A nanobody against an Actinomyces DUF6318 domain-containing protein

The starting design is a 118-residue nanobody that sits across several strands and neighbouring loops of its target, a DUF6318 domain-containing protein from Actinomyces.

Target sequence: MDEQTPEGAIATAEYLLSLIPYISATGDLSLWQEHTEDSGCVFCQSVTDNTNSLHAQGGWEEIWNTNVTQSGYADPEQGYHYSRVDLVFDHDAVYRYDGSGSDPQVYEAQTQKMMTFALIYRDGQWLLGEAEVYEEDQ

Starting nanobody: QVQLQESGGGLVQAGGSLRLSCAASGSNLSIYPVGWYRQAPGKEREFVAAIFLADITRYADSVKGRFTISRDNAKNTVYLQMNSLKPEDTAVYYCAVRGIRKLRQDYWGQGTQVTVSS

Here is the predicted structure of the unmutated complex.
């Protein structure tokens, strides 16, 4: 994960993906933030804002699992500094409690979801600079 | 400068076939997702198909089983094979490489017209 190699970048993206259920369940952003840039990442800010808002109202998600089925790596394009990692993954159903005492909102299990990660190697580790979930209508 | 050029459009009778090509210069299409989109007159542009790293493909429900996206890395070209064409498939077809912040910007071709007569 900490090696400056395509495999290290892929491992970092897989780790970051695995953290999303954890931060939604616990509200603990500390591990996520160790591997993300402090500013300039729109996805990171959304994760932070959504996590903090949910947990501030007493909400949470039950822990859920991801399973990465395919991955790909590309070096930065000319004029850019970030490497690209694509992950294809499945995830199980997500149960989200809003803190009101109501039944959870259920997000159905999904297969072949895709995320793209913009990663940069800095100070002995890969850092997330941006990410995007691929929507089928893209 | 990345440039995308579609070709292979035309007039075809319902039930017929066409193959669209998207040739690129200034970028390597084998690395980045490439998509096909279409826009009929008076309608919004809609997704048709995409090919990703590791040759993962995705299709709109309306074209599954009839259209096939593929890639020839040696020619830096992506293809859309369109079979069993219907009048509802009539549109201008665009290929695109979609951007993500810090990785690349969007690039769109100029489009190629596909007209399916009944």

Numbering runs sequentially along each chain, not by an antibody scheme. The binder's CDR1 meets target A74, E77 and R84, while CDR2 covers strand residues including D86, V88 and M114. CDR3 pairs positive side chains with target E37, E77 and E130. All structures and changes in binding here come from computation, not measurement.

1. Q: What happens to affinity when L103T is introduced into CDR3? A: Predicted affinity holds steady. Leucine packs against target Y82, R84 and A118, whereas threonine only grazes that patch. New contacts from binder I31 and L53 may compensate. The starting design remains the current lead.

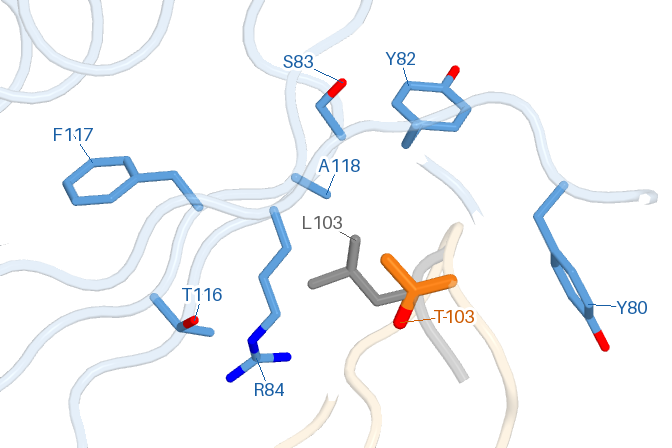
L103T near target Y82, R84 and A118, with the old side chain gray, the new one orange and target residues blue. The close-ups each come from a single predicted structure, whose polar contacts are dashed; some don't hold up in repeat predictions, and the text doesn't count them.

2. Q: Should I prioritize A54G in CDR2? A: Yes, predicted binding rises. Alanine hardly reaches target Q70, but glycine hydrogen-bonds to it through the backbone. Removing the methyl group may let the loop settle against the strand. This variant becomes the current lead.

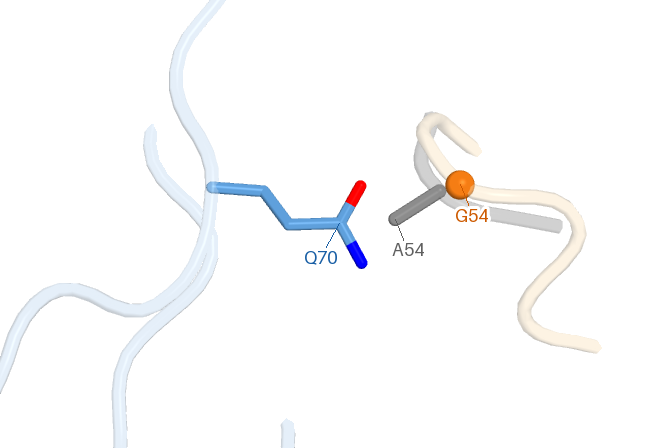
A54G beside target Q70, with the old binder laid onto the new pose.

3. Q: What is the binding consequence of I100L in CDR3? A: Predicted binding is essentially unaltered. Leucine keeps isoleucine's packing against target T116 and E132 and adds E130. The similarly sized side chain brings no clear advantage, so isoleucine stays.

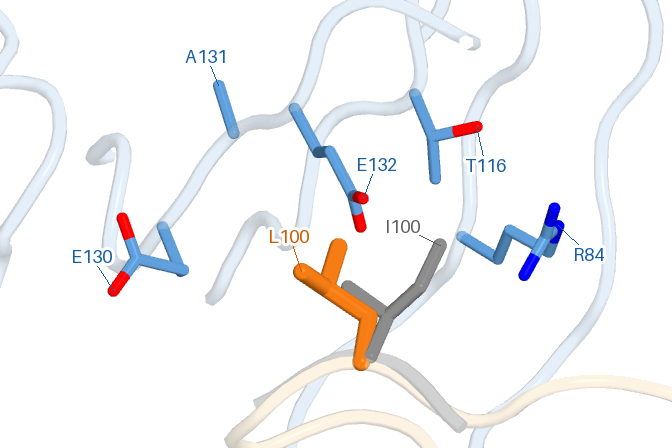
I100L with target T116, E130 and E132.

4. Q: How does the I100W variant bind compared with the current lead? A: It is predicted to bind far more weakly. Tryptophan retains target T116 and E132, reaches A118, E130 and A131, and hydrogen-bonds to E132, while binder Y32 loses target R84. Despite the added contacts, the large ring may disturb the surrounding fit.

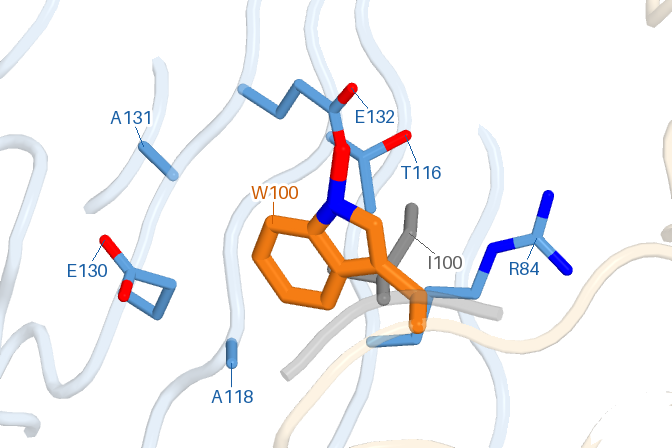
I100W with target T116, A118, E130 and E132.

5. Q: Is the G54D variant a poorer binder than the current lead? A: Yes, far poorer in the prediction. The backbone hydrogen bond to target Q70 disappears, and aspartate only brushes S71 and G72. Binder L53 also loses target Q70, S71 and V88, suggesting that a side chain at 54 unseats the loop.

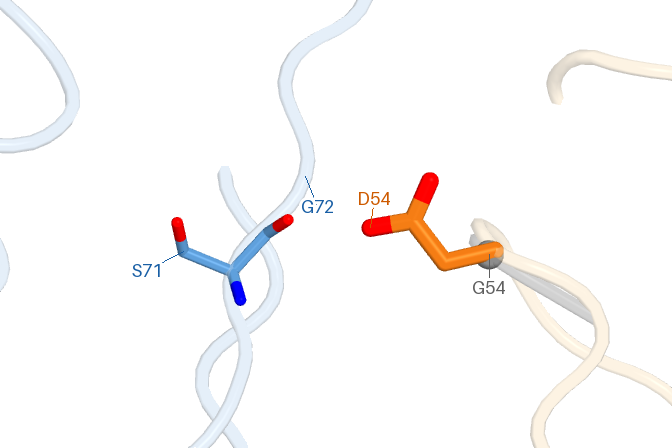
G54D near target S71 and G72, with the old binder laid onto the new pose.

6. Q: What happens to affinity when L103Y is introduced? A: Predicted affinity falls. Tyrosine keeps target R84 but trades Y82 and A118 for P76, E77, S83 and a hydrogen bond to the D75 backbone. Its ring may be too large for leucine's place.

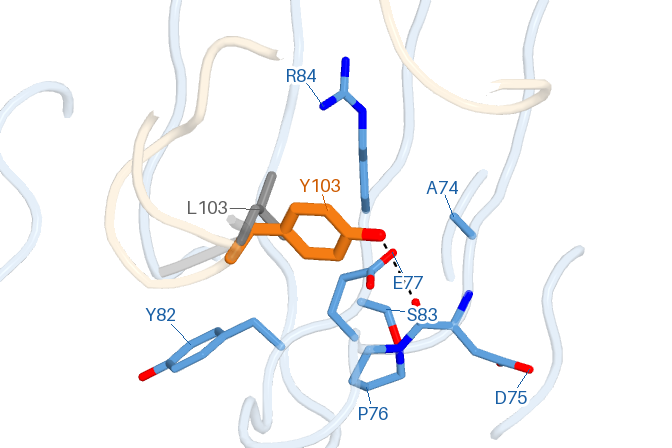
L103Y with target D75, P76, E77 and R84.

7. Q: Should I prioritize I56M in CDR2? A: No, predicted binding falls. Both side chains rest against target V88 and Q112, so the contacts do not explain the loss. Flexible methionine may cost more to hold in place.

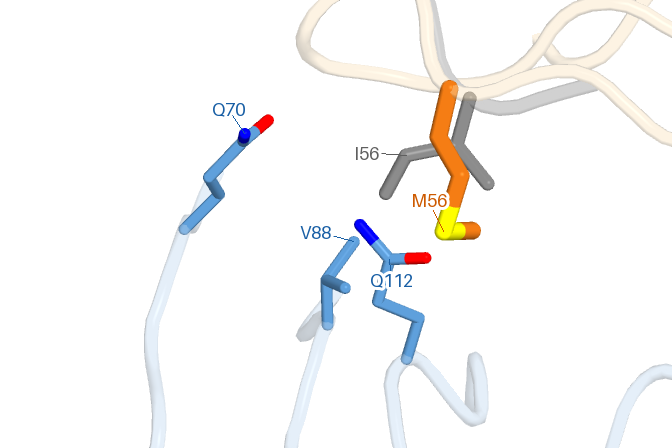
I56M with target Q70, V88 and Q112.

8. Q: What is the binding consequence of R101V in CDR3? A: Predicted binding is greatly reduced. Arginine forms a salt bridge with target E130, hydrogen-bonds to the G40 backbone and lies against V42. Short, uncharged valine merely skims E130, and binder L53 loses packing too. Both reach and charge probably matter here.

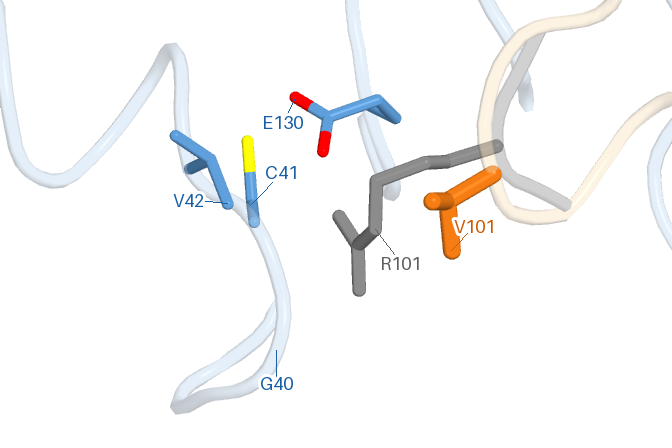
R101V with target G40, V42 and E130.

9. Q: How does the Y32R variant bind compared with the current lead? A: It is predicted to bind more weakly. This CDR1 tyrosine packs against target R84. Arginine gains a salt bridge with target E77 but brings positive charge close to R84, and the bridge apparently cannot make up for the lost ring.

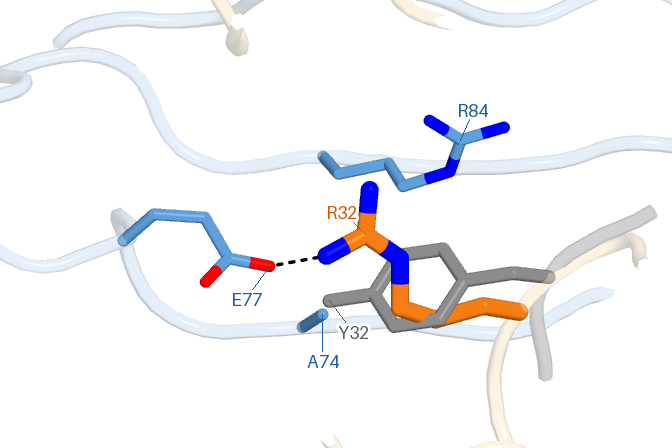
Y32R with target A74, E77 and R84.

10. Q: Is the L103H variant a poorer binder than the current lead? A: No, it is predicted to be about equivalent. Histidine keeps target R84 and exchanges packing against Y82 and A118 for A74, P76 and E77. A hydrogen bond to the target Y82 backbone may help balance the trade. Leucine stays.

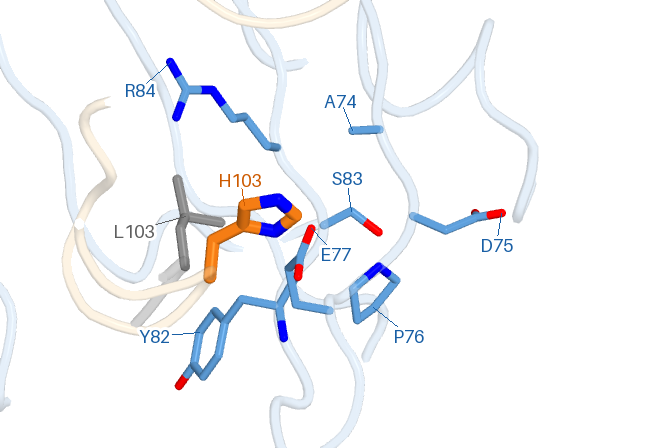
L103H with target A74, P76, E77, Y82 and R84.

11. Q: What happens to affinity when L103F is introduced? A: Predicted affinity falls sharply. Of leucine's target partners, phenylalanine keeps only R84, losing Y82 and A118. Like tyrosine, it seems too bulky, and its side chain offers no hydrogen bond in return.

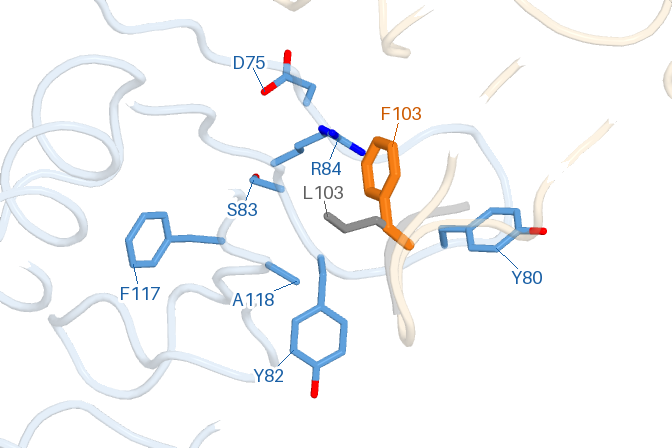
L103F with target Y82, R84 and A118.

12. Q: Should I prioritize L53S in CDR2? A: Yes, predicted binding rises. Leucine packs against target Q70, S71 and V88. Serine instead hydrogen-bonds to the target G72 and Y73 backbones, and to D86 through both its side chain and backbone. A small hydroxyl seems well suited to these polar groups, while binder I56 takes over the packing against Q70 and S71. The current lead is now A54G+L53S.

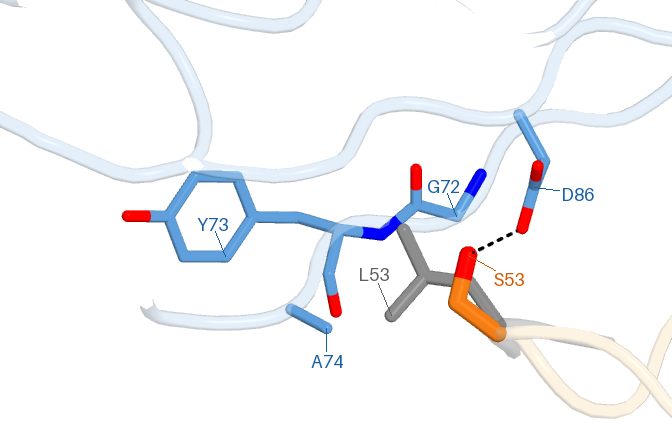
L53S with target G72, Y73 and D86, with the old binder laid onto the new pose.

13. Q: What is the binding consequence of Y32R with S53 in place? A: Predicted binding is reduced. Arginine again forms a salt bridge with target E77, giving up tyrosine's packing against A74 and R84. Binder S53 also loses its hydrogen bond to target Y73. The ring appears more useful than the charge in both settings.

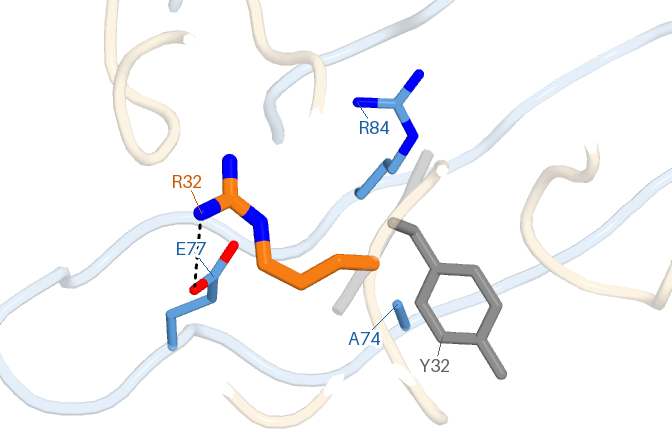
Y32R beside target A74, E77 and R84.

14. Q: How does the I56V variant bind compared with the current lead? A: It is predicted to bind far more weakly. Isoleucine now spans target Q70, S71, D86, V88 and M114, whereas valine, one carbon smaller, reaches only V88. Binder S53 also loses its bond to target G72. Together with I56M, this suggests that both size and shape count.

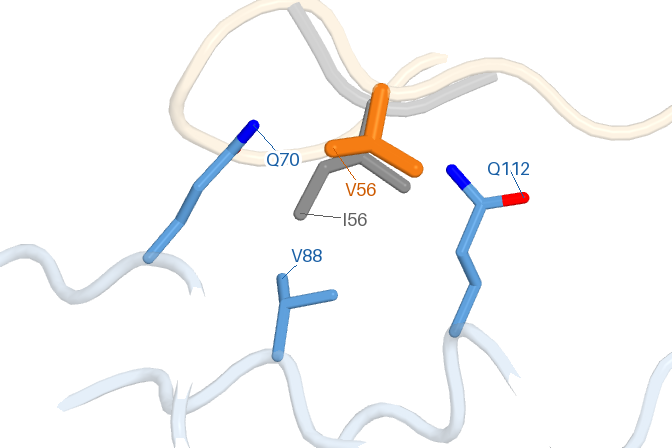
I56V near target Q70, V88 and Q112, with the old binder laid onto the new pose.

15. Q: Is the CDR2 variant F52Y a poorer binder than the current lead? A: Yes, it is predicted to be poorer. The ring still lies against target M114 and Y134 but loses D86. Accommodating the added hydroxyl may shift it unfavorably.

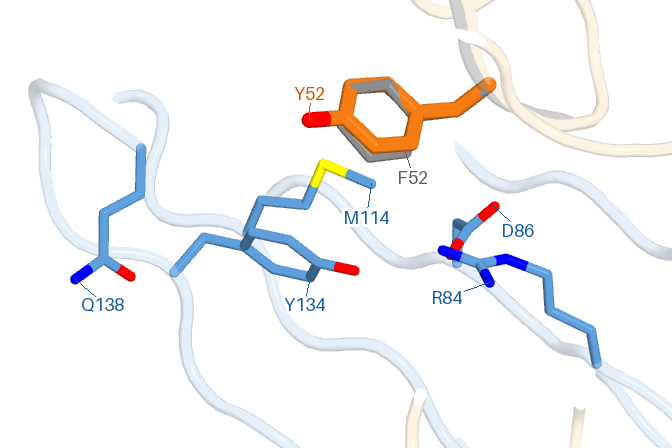
F52Y with target D86, M114 and Y134.

16. Q: What happens to affinity when R104G is introduced into CDR3? A: Predicted affinity rises. Arginine's packing and salt bridge with target E77 vanish, and glycine scarcely meets E77 or Y80. Binder I31 and Y32 now pack against E77, so removing the side chain may make room for CDR1. The current lead becomes A54G+L53S+R104G.

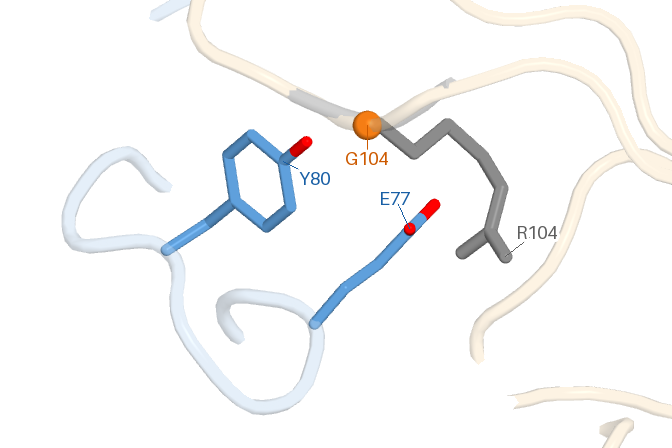
R104G with target E77 and Y80.

17. Q: Should I prioritize R58S in CDR2? A: No, predicted binding falls steeply. Arginine hydrogen-bonds to the target Q112 backbone, lies along M114 and Y134, and forms a salt bridge with E136. Serine only grazes Y134 and E136, and is probably too short to substitute.

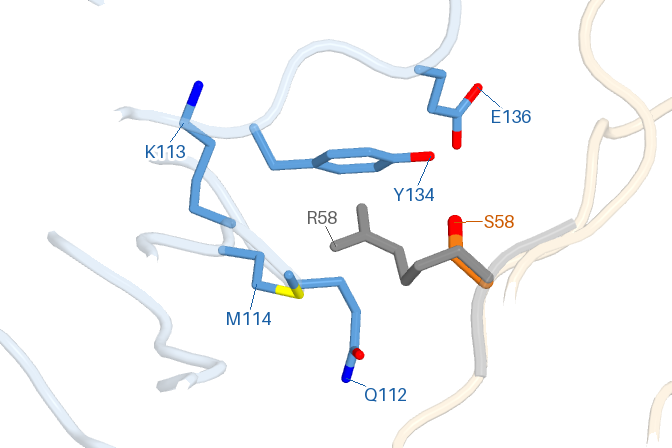
R58S with target Q112, M114, Y134 and E136.

18. Q: What is the binding consequence of Y59S in CDR2? A: Predicted binding is about unaltered. Either residue makes only glancing contact with target E136, suggesting a peripheral position. Binder R58 loses its salt bridge to E136 and F52 its contact with target D86, at no evident cost. The mutation is not kept.

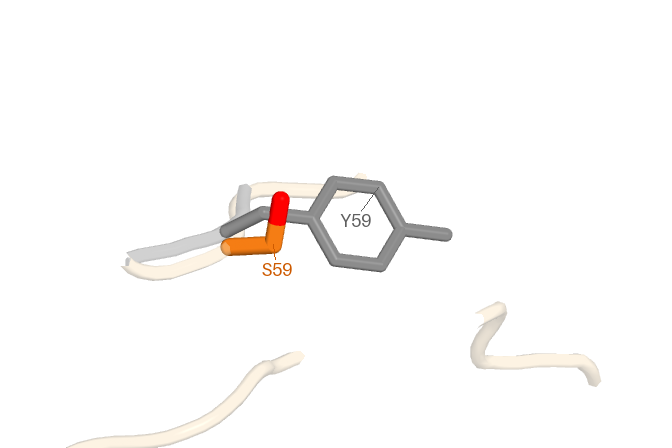
Y59S, with no target residue close enough to be drawn.

The best design overall is A54G+L53S+R104G. It is predicted to bind far better than the start, and its interface is modelled with confidence.

Final nanobody: QVQLQESGGGLVQAGGSLRLSCAASGSNLSIYPVGWYRQAPGKEREFVAAIFSGDITRYADSVKGRFTISRDNAKNTVYLQMNSLKPEDTAVYYCAVRGIRKLGQDYWGQGTQVTVSS

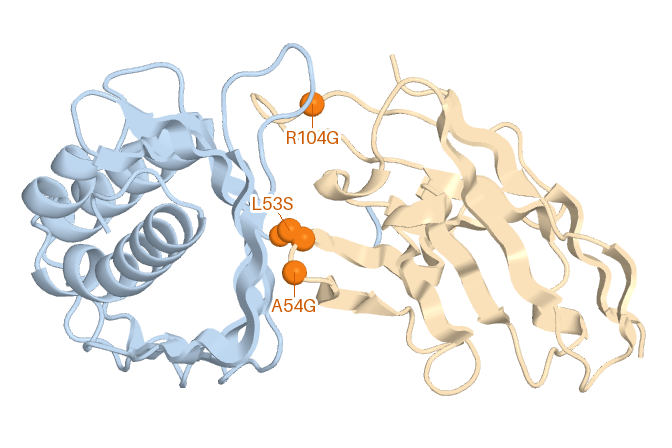
The final complex, with the target pale blue, the binder pale orange and side chains that differ from the start as orange spheres.

Against this target, the predictions favor small residues where CDR2 meets the strands: binder S53 to hydrogen-bond with target G72, Y73 and D86, and glycine at 54. Around them, they favor closely fitted hydrophobic side chains, with F52 against target M114 and Y134, and I56 against V88. Binder R58 and R101 appear to anchor the interface by combining packing, bonds to the target backbone and charge pairing. Binder K102 makes similar contacts but is untested. A salt bridge alone seems insufficient, since near target E77 both tyrosine at 32 and glycine at 104 fare better than arginine.

In the binder, position 100 accepts isoleucine or leucine, and 103 accepts leucine, threonine or histidine. The predictions argue against tryptophan at 100, phenylalanine or tyrosine at 103, aspartate at 54, tyrosine at 52, valine or methionine at 56, and short, uncharged replacements for R58 or R101.